Shaping an antibody against an archaeal DUF86 domain-containing protein

The starting design is an antibody Fv whose two chains sit against a largely helical face of an archaeal DUF86 domain-containing protein. All structures and binding outcomes here are computer predictions, not measurements.

Target: MQKSYEVLDKIKELRNLSNEIEKRLEKDGLSITNIPKEQLFNHNIKNIIGAMEGLLRNEPQERHVIRLEKEIPDAYNNINKIKESAPGRLNSVHLDNIKDLVTFLEKAYPRL

Starting design: VH: EVKLVESGGGLVQPGGSLRLSCATSGFTISNYLMAWVRQPPGKALEWLAFISSIFYGSTTDYSASVKGRFTISRDNSQSILYLQMNTLRAEDSATYYCARSLGKPGYLLYWGQGTLVTVSA VL: QVLMTQTPLSLPVSLGDQASISCRSSQSLLNEFGKNLLEWYLQKPGQSPKLLIYKASNRASGVPDRFSGSGSGTDFTLKISRVEAEDLGVYYCFQTLTTPYTFGGGTKLEIK

The predicted pose of the binder on its target:
């Protein structure tokens, strides 16, 4: 379906941003206070991606929907926590882009 | 453990009002779409209303049979879903169920035991 | 409003028989992702309804494989390959394509 390709494209964009976070964290062996939030957030994003891919593959939906019901609110919360941090590892534009992608996926998954 | 318990049913006169409560536990009520479904004695199930999760803006929608007379709402701090029923009619006599979806408007995986409302002169 | 018509209204069976229940909708239940937004519920005597099937053909968790759903668009069928005593009750189809969401009138599965 053409609509399914739109969801796939959004997942690819989100994965690219998640990979950029991972690379930045690997290069920036900076303060210990910085790593737990961003690592948790990046794991949170990868879990959203995995659950969305499971739904798109038409896997049994209960575990993926349960995962999304937890991980999506956690992602919004993590974005807010990271925006409050100083110094931030992720700029505001990246966080806004991730939020927009997660919001798109949140509206899409109940219809898959 | 997810649990839903309805209360507040009873006998009421036509034109009267009644507020049903659905006490919830085992989940954060604002994160889920919640619904009310009723069943007149010996008759089919009828979907009445939903309230969407906070992430979808807590929007509401209603069946035509109750629109304008019934209001779905929730108290997130007390974990209670409500159905305010005004201008009750004899045809509103039914067992009323609350239900929680699993991420979708349907997919009503968790249901309460129901509370009986009887509208009789 | 989408009208949901179930047949038969009553279905007498012997234990071990195959049972087949029909549901028709007044309009197609396919959404933009090609998914049929049709569910089947069982209400056993004195109990709340229980979800059996979602998206026309997917069994909910814990539902025995003797239950199968089929159909697309406007015509849907629930089959029970070998009826057991615990399967007795009233079966409802339910559409969630558009509000107001609507149940069928029910089919009572009962012993001959």
């Amino acid at each position: 379906m053409q609509k399914s390709y739109e969801v796939l494209d959004k997942i690819k964009e989100l994965r690219n941003l998640s990979n950029e976070i991972e690379k930045r964290l690997e290069k920036d062996g900076l303060s210990i206070t910085n790593i737990p939030k961003e690592q948790l957030f990046n794991h949170n994003i990868k879990n959203i991606i995995g659950a969305m891919e499971g739904l798109l593959r038409n896997e049994p939906q209960e575990r993926h929907v349960i995962r999304l019901e937890k991980e999506i609110p956690d992602a919004y919360n993590n974005i807010n926590k990271i925006k409050e941090s100083a110094p931030g590892r992720l700029n505001s534009v990246h966080l806004d882009n991730i939020k927009d992608l997660v919001t798109f996926l949140e509206k899409a998954y109940p219809r898959l | 453990e997810v649990k839903l318990v309805e209360s507040g049913g009873g006998l009421v006169q036509p034109g009267g009002s009644l507020r049903l409560s659905c006490a919830t536990s085992g989940f954060t009520i604002s994160n889920y779409l919640m619904a009310w479904v009723r069943q007149p004695p010996g008759k089919a199930l009828e979907w009445l209303a939903f309230i969407s999760s906070i992430f979808y803006g807590s929007t509401t929608d209603y069946s035509a049979s109750v629109k304008g007379r019934f209001t779905i709402s929730r108290d997130n701090s007390q974990s209670i879903l409500y159905l305010q029923m005004n201008t009750l009619r004899a045809e509103d006599s039914a067992t009323y169920y609350c239900a929680r979806s699993l991420g979708k408007p349907g997919y009503l995986l968790y249901w309460g035991q129901g509370t009986l409302v009887t509208v009789s002169a | 409003q989408v009208l949901m018509t179930q047949t038969p209204l009553s279905l007498p069976v012997s234990l071990g028989d195959q049972a087949s229940i029909s549901c028709r909708s007044s309009q197609s239940l396919l959404n933009e992702f090609g998914k049929n937004l049709l569910e089947w519920y069982l209400q056993k005597p004195g109990q709340s309804p229980k979800l059996l099937i979602y998206k026309a053909s997917n069994r909910a968790s814990g539902v025995p494989d003797r239950f199968s759903g089929s159909g697309s668009g406007t015509d849907f069928t629930l089959k029970i390959s070998r009826v057991e005593a615990e399967d007795l009750g009233v079966y409802y189809c339910f559409q969630t394509l558009t509000t107001p969401y609507t149940f069928g009138g029910g089919t009572k599965l009962e012993i001959k």

Numbering runs sequentially along each chain, and residues without a VH or VL label are the target's. The VH loops reach from Gln61 and Glu69 to Pro110, while the first VL loop covers Lys3, Arg111 and Leu112. Each variant is compared with the parent, the best design so far.

Q: VH Leu102 touches Glu62, VH Tyr107 touches Gln61, and VL Glu32 meets Lys3 and forms a salt bridge with Arg111. Does swapping VH leucine 102 to valine, VH tyrosine 107 to glutamate and VL glutamate 32 to glutamine make the association less stable?

A: Yes, predicted association is far less stable, with no reliable pose. Glutamine lacks the charge for a salt bridge, one possible cause among the three swaps.

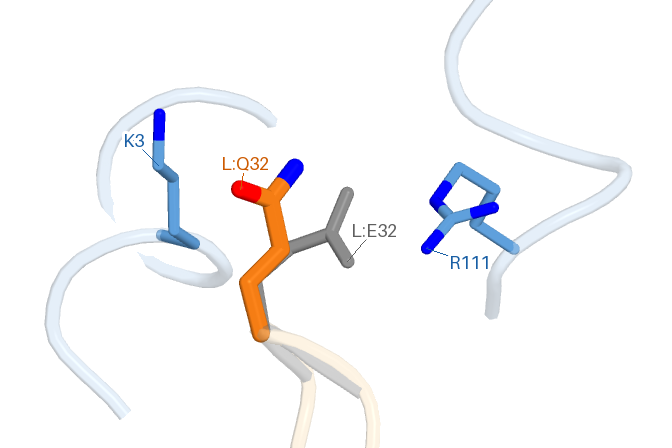
VL glutamate 32 to glutamine, overlaid on the parent's pose near Lys3 and Arg111, with the old side chain gray, the new orange and target residues blue. Here and below, any dashes link polar atoms that lie close in one sampled model; the text follows the consensus of the predictions, so the two can differ.

Q: VH Leu102 rests on Glu62, VL Gly34 grazes Met1, and VL Ser61 hydrogen-bonds to Glu62. Does swapping VH leucine 102 to phenylalanine, VL glycine 34 to lysine and VL serine 61 to tyrosine strengthen binding?

A: No, predicted binding gets much weaker, and the placement is uncertain. Every swap adds bulk, so crowding is plausible.

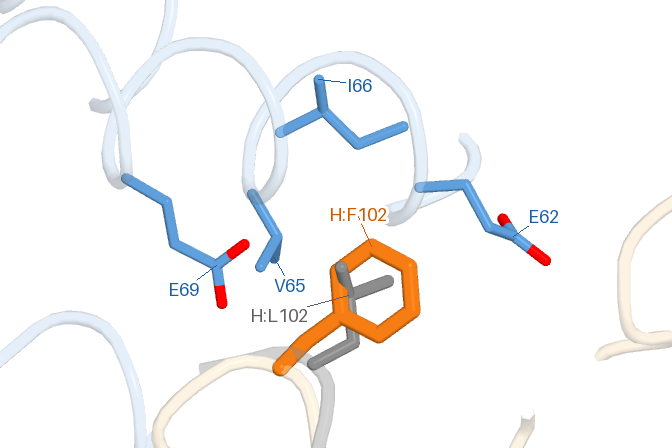
VH leucine 102 to phenylalanine, near Glu62, Val65 and Ile66.

Q: VH Tyr107 lies against Gln61, VL Asn31 bonds to Arg111's backbone, and VL Glu32 pairs with its charge. What is the call on VH tyrosine 107 to lysine, VL asparagine 31 to glutamate and VL glutamate 32 to tyrosine: keep, cut or indifferent?

A: Cut; modelled binding worsens sharply, without a dependable pose. Moving the acid one position along may not replace the original hold on Arg111.

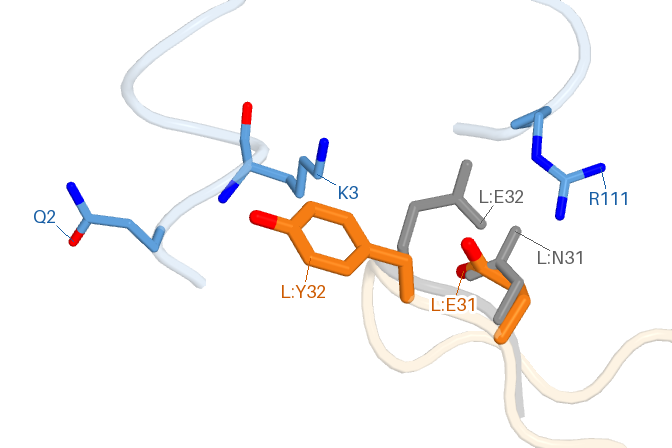
VL asparagine 31 to glutamate and glutamate 32 to tyrosine, overlaid on the parent's pose near Lys3 and Arg111.

Q: VH Tyr32 contacts Glu69, VH Lys104 bonds to Gln61 and Pro110's backbone, and VL Leu97 brushes Arg111. Does swapping VH tyrosine 32 to histidine, VH lysine 104 to serine and VL leucine 97 to tyrosine cost any binding?

A: No, it gains predicted binding and becomes the parent. VH Ser104 still touches Pro110 but loses lysine's hydrogen bonds, VH His32 only skims Glu69, and VL Tyr97 makes no lasting contact. These contacts do not explain the gain.

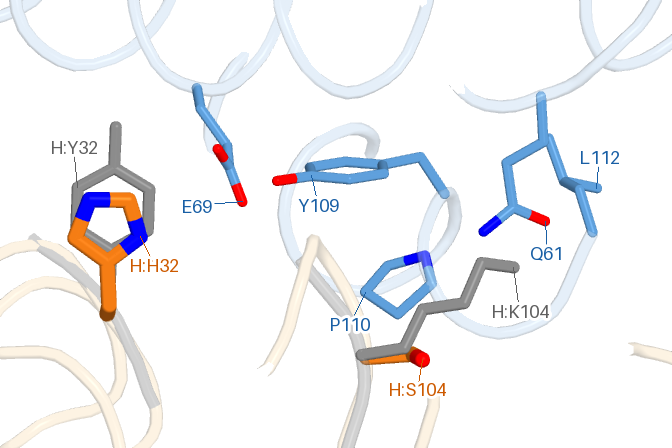
VH lysine 104 to serine and tyrosine 32 to histidine, near Gln61, Glu69 and Pro110.

Q: VH Leu102 now nestles against Glu62, Val65 and Ile66, VH Ser104 meets Pro110, and VL Ser61 grazes Glu62. Does swapping VH leucine 102 to arginine, VH serine 104 to isoleucine and VL serine 61 to arginine make it bind better?

A: No, it is predicted to bind far worse, and no trustworthy pose emerges. Arginine may suit the greasy Val65 and Ile66 poorly, despite the acids nearby.

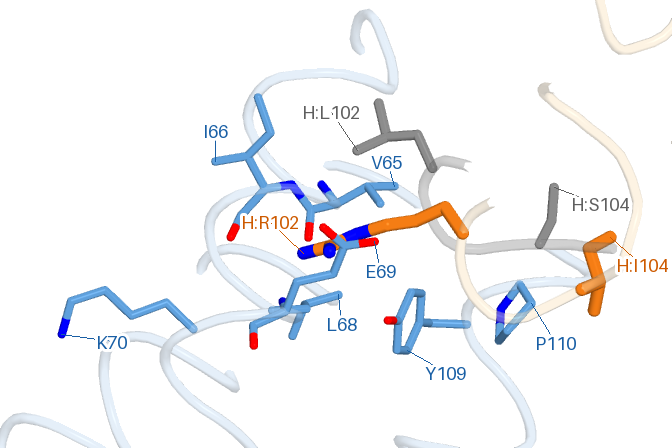
VH leucine 102 to arginine and serine 104 to isoleucine, overlaid on the parent's pose near Val65, Ile66 and Pro110.

Q: VH Phe55 touches Pro73, Tyr76 and Glu106. VH Tyr56 lies on Glu106 and Lys107, bonding to the former's backbone, and VL Phe33 covers Lys3, Ser4, Val7, Arg111 and Leu112. Does swapping VH phenylalanine 55 to tyrosine, VH tyrosine 56 to leucine and VL phenylalanine 33 to tyrosine destabilize the association?

A: No, computed association becomes more stable, and this is the new parent. VH Tyr55 stays on Pro73 and Tyr76, VH Leu56 keeps its packing without the bond, and VL Tyr33 keeps its neighbors. VH Ser53 gains a bond to Glu106 while contacts at Gln61 fade, so a shift in seating may contribute.

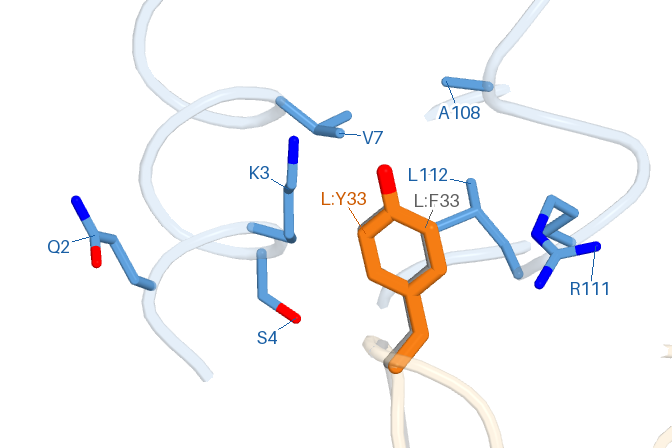
VL phenylalanine 33 to tyrosine, near Lys3, Val7, Arg111 and Leu112.

Q: VH Leu56 lies on Glu106 and Lys107, VH Gly106 has no regular partner, and VH Tyr107 skims Glu62. Does swapping VH leucine 56 to arginine, glycine 106 to tyrosine and tyrosine 107 to proline strengthen binding?

A: No, predicted binding gets much weaker. VH Arg56 bonds to Glu106's backbone, but leucine's packing and the VH Ser53 bond disappear. The other new residues find no stable contact, and proline may distort the loop.

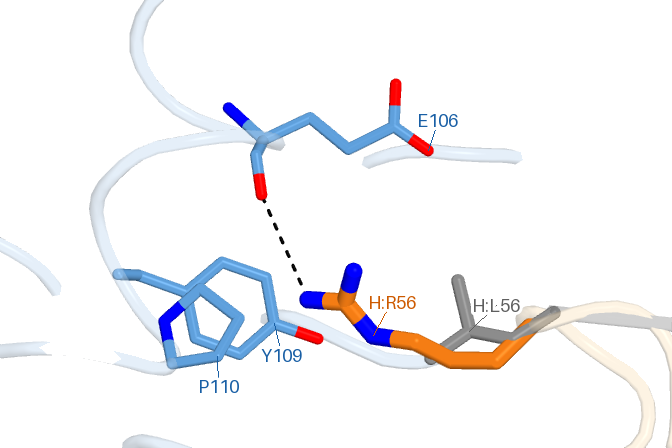
VH leucine 56 to arginine, with the parent overlaid on the new pose near Glu106 and Pro110.

Q: VH Gly103 bonds through its backbone to Glu69, VH Ser104 touches Pro110, and VH Pro105 grazes it. Keep, cut or indifferent on VH glycine 103 to lysine, serine 104 to phenylalanine and proline 105 to leucine?

A: Cut; modelled binding worsens greatly. VH Lys103 gains a salt bridge to Glu106 but loses the Glu69 bond, while the other two stay near Pro110. The loop may need glycine's flexibility to reach Glu69.

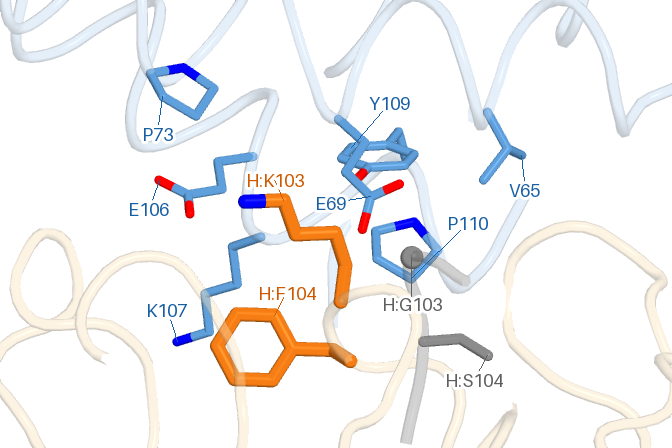
VH glycine 103 to lysine and serine 104 to phenylalanine, near Glu69, Glu106 and Pro110.

Q: VH Leu56 contacts Glu106 and Lys107, VL Glu32 meets Lys3 and Arg111, and VL Ser61's backbone bonds to Glu62. Does swapping VH leucine 56 to arginine, VL glutamate 32 to tryptophan and VL serine 61 to tryptophan cost anything?

A: Yes, much predicted binding is lost. VH Arg56 forms a salt bridge with Glu106 and VL Trp61 adds packing on Glu62, but VL Trp32 touches only Gln2. Losing the Arg111 salt bridge, and a VL Tyr97 backbone bond to that arginine, may outweigh the additions.

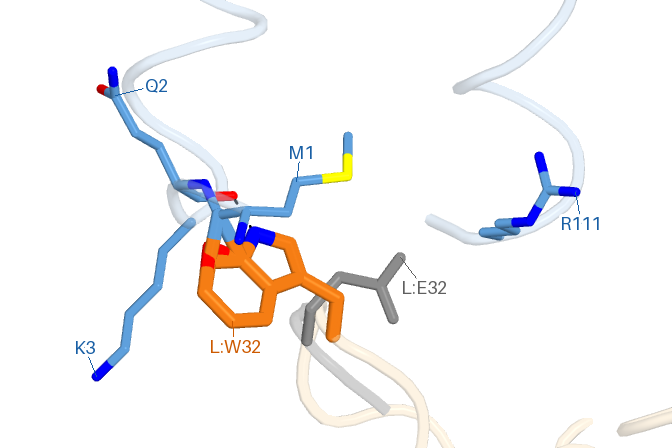
VL glutamate 32 to tryptophan, near Gln2, Lys3 and Arg111.

Q: VH Tyr55 rests on Pro73 and Tyr76, VH Leu56 on Glu106 and Lys107, and VL Ser61 bonds to Glu62. Does swapping VH tyrosine 55 to threonine, VH leucine 56 to phenylalanine and VL serine 61 to tyrosine improve binding?

A: No, it is expected to bind worse. VH Thr55 bonds to Glu106, VH Phe56 meets Lys107 and Pro110, and VL Tyr61 leans on Glu62 without a bond. Threonine is probably too small to cover Pro73 and Tyr76.

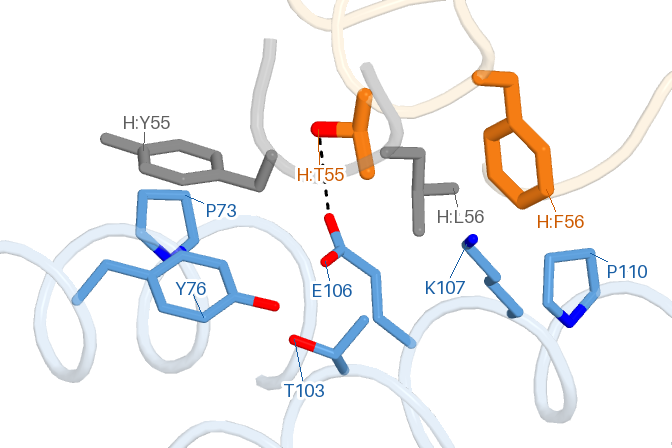
VH tyrosine 55 to threonine and leucine 56 to phenylalanine, near Pro73, Tyr76 and Glu106.

Q: VH Asn31 touches Pro73, VL Tyr33 spans the patch around Val7 and Leu112, and VL Leu37 meets Arg111. Does swapping VH asparagine 31 to tyrosine, VL tyrosine 33 to glutamate and VL leucine 37 to tryptophan make the association less stable?

A: Yes, far less stable in the prediction. The new rings keep their predecessors' partners, but VL Glu33 moves to Met1, Lys3 and Ser4, and VL Asn31 and Glu32 lose their bonds to Arg111. The ring at VL 33 likely braces this loop.

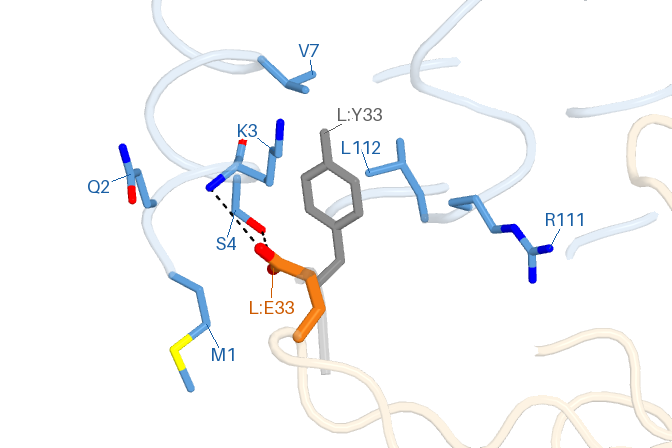
VL tyrosine 33 to glutamate, near Ser4, Val7, Arg111 and Leu112.

Q: VH His32 contacts Glu69, VH Tyr55 covers Pro73 and Tyr76, and VH Leu56 meets Glu106 and Lys107. Does returning VH histidine 32 to tyrosine, tyrosine 55 to phenylalanine and leucine 56 to tyrosine strengthen binding?

A: No, computed binding gets weaker. VH Tyr32 still touches Glu69 and VH Tyr56 regains its bond to Glu106's backbone, but the Tyr76 and Lys107 contacts go. So do the VH Ser53 bond and a VH Arg100 salt bridge to Glu69, suggesting a poorer overall seating.

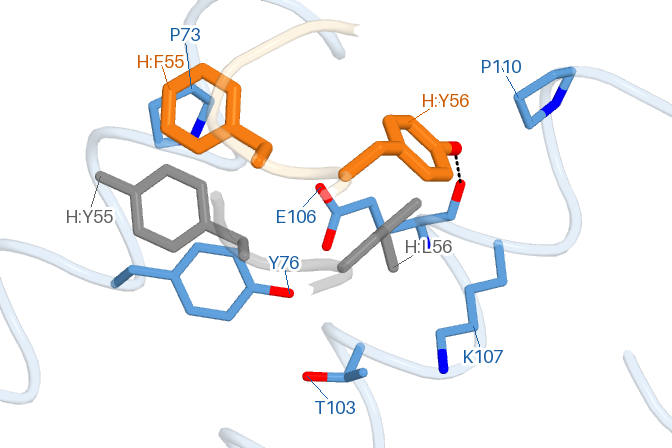
VH tyrosine 55 to phenylalanine and leucine 56 to tyrosine, near Pro73, Tyr76 and Glu106.

Q: VH Ser53 bonds to Glu106, VH Ser101 brushes Glu69, and VL Leu37 touches Arg111. Keep, cut or indifferent on VH serine 53 to threonine, VH serine 101 to tyrosine and VL leucine 37 to methionine?

A: Keep; predicted binding improves, giving a new parent. Each new residue retains the old contact, with threonine preserving the hydroxyl. The benefit may be indirect, as VH His32 now bonds to Glu69 and VL Lys55 reaches Arg111.

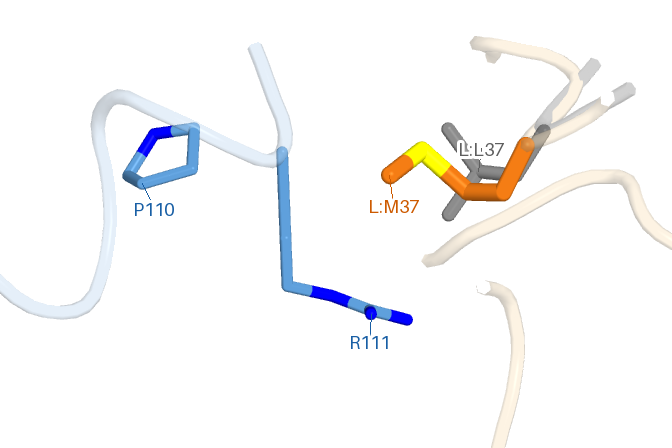
VL leucine 37 to methionine, near Pro110 and Arg111.

Q: VH His32 bonds to Glu69, VH Tyr55 now also bonds to Asn77, and VH Leu56 lies on Glu106 and Lys107. Does swapping VH histidine 32 to tyrosine, tyrosine 55 to phenylalanine and leucine 56 to glutamine cost any binding?

A: Yes, modelled binding is lost. Both rings still touch the target but form no hydrogen bond, and VH Gln56 reaches only Glu106. Any of these losses could contribute.

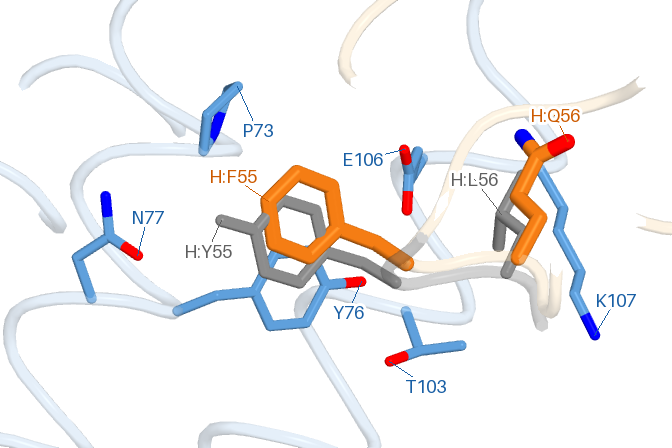
VH tyrosine 55 to phenylalanine and leucine 56 to glutamine, near Tyr76, Asn77 and Glu106.

Q: VH Gly103's backbone bonds to Glu69, VL Glu32 pairs with Arg111, and VL Tyr97's backbone bonds to that arginine. Does swapping VH glycine 103 to asparagine, VL glutamate 32 to tryptophan and VL tyrosine 97 to aspartate make it bind better?

A: No, it is predicted to bind far worse. All three interactions vanish: VH Asn103 skims Tyr109 and Pro110, VL Trp32 touches Lys3, and VL Asp97 grazes Arg111. New bonds from VL Thr96 and Tyr101 to Arg111 apparently cannot compensate.

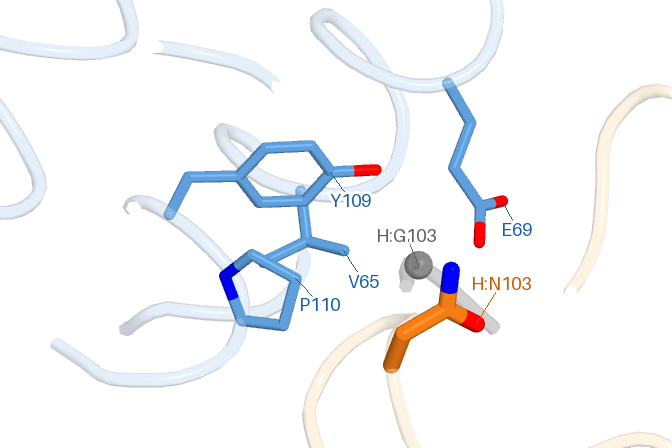
VH glycine 103 to asparagine, near Glu69, Tyr109 and Pro110.

Q: VH Leu33 and Gly106 make no consistent contact, and VH Pro105 brushes Pro110. Does swapping VH leucine 33 to threonine, proline 105 to arginine and glycine 106 to asparagine destabilize the association?

A: No, predicted association becomes more stable, and the swaps are kept. VH Arg105 lies on Pro110, VH Asn106 meets Val65, Tyr109 and Pro110, and VH Thr33 stays clear. VH Ser104 gains bonds to Glu106 and Tyr109, so a closer-fitting loop may outweigh the loss of VH Tyr55's bond to Asn77.

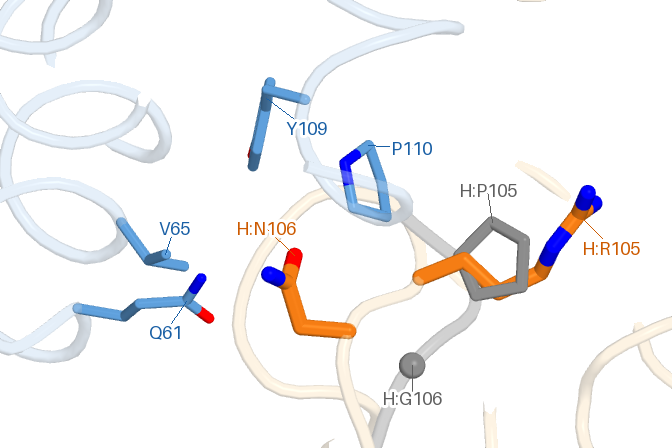
VH glycine 106 to asparagine and proline 105 to arginine, near Val65, Tyr109 and Pro110.

That variant is the best overall, with a confidently modelled interface and far better predicted binding than the start.

Final design: VH: EVKLVESGGGLVQPGGSLRLSCATSGFTISNHTMAWVRQPPGKALEWLAFISTIYLGSTTDYSASVKGRFTISRDNSQSILYLQMNTLRAEDSATYYCARYLGSRNYLLYWGQGTLVTVSA VL: QVLMTQTPLSLPVSLGDQASISCRSSQSLLNEYGKNMLEWYLQKPGQSPKLLIYKASNRASGVPDRFSGSGSGTDFTLKISRVEAEDLGVYYCFQTYTTPYTFGGGTKLEIK

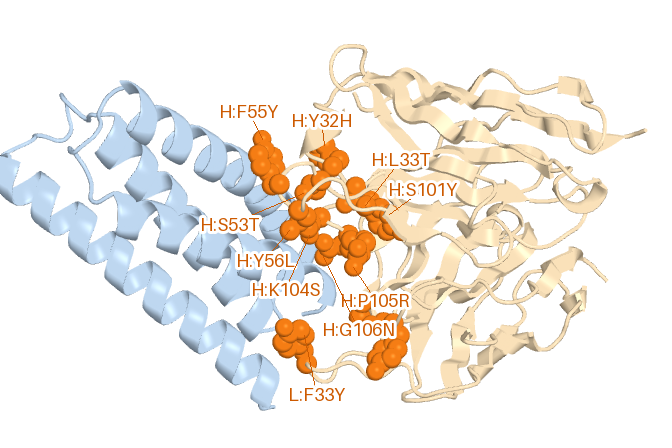
The final complex, with the target pale blue, the binder pale orange and side chains changed from the start as orange spheres.

Because swaps always come in groups, the preferences at single positions are inferences. Around Arg111, the predictions favor an acid at VL 32, a backbone-bonding asparagine at VL 31, and an aromatic ring at VL 33 that extends to Val7 and Leu112. At Glu69 they favor histidine at VH 32, arginine at VH 100 and glycine at VH 103, with leucine at VH 102 against Val65. Pro73 and Tyr76 suit a tyrosine at VH 55, while Glu106 suits a small hydroxyl side chain at VH 53 beside leucine at VH 56. Serine, arginine and asparagine at VH 104 to 106 fit along Tyr109 and Pro110.

The predictions disfavor removing the VL 32 charge, replacing VH Leu102 or Tyr107, and adding bulk at VH 103 or VL 61. They also argue against chasing a new salt bridge to Glu106 at the expense of existing bonds to Glu69 or Arg111.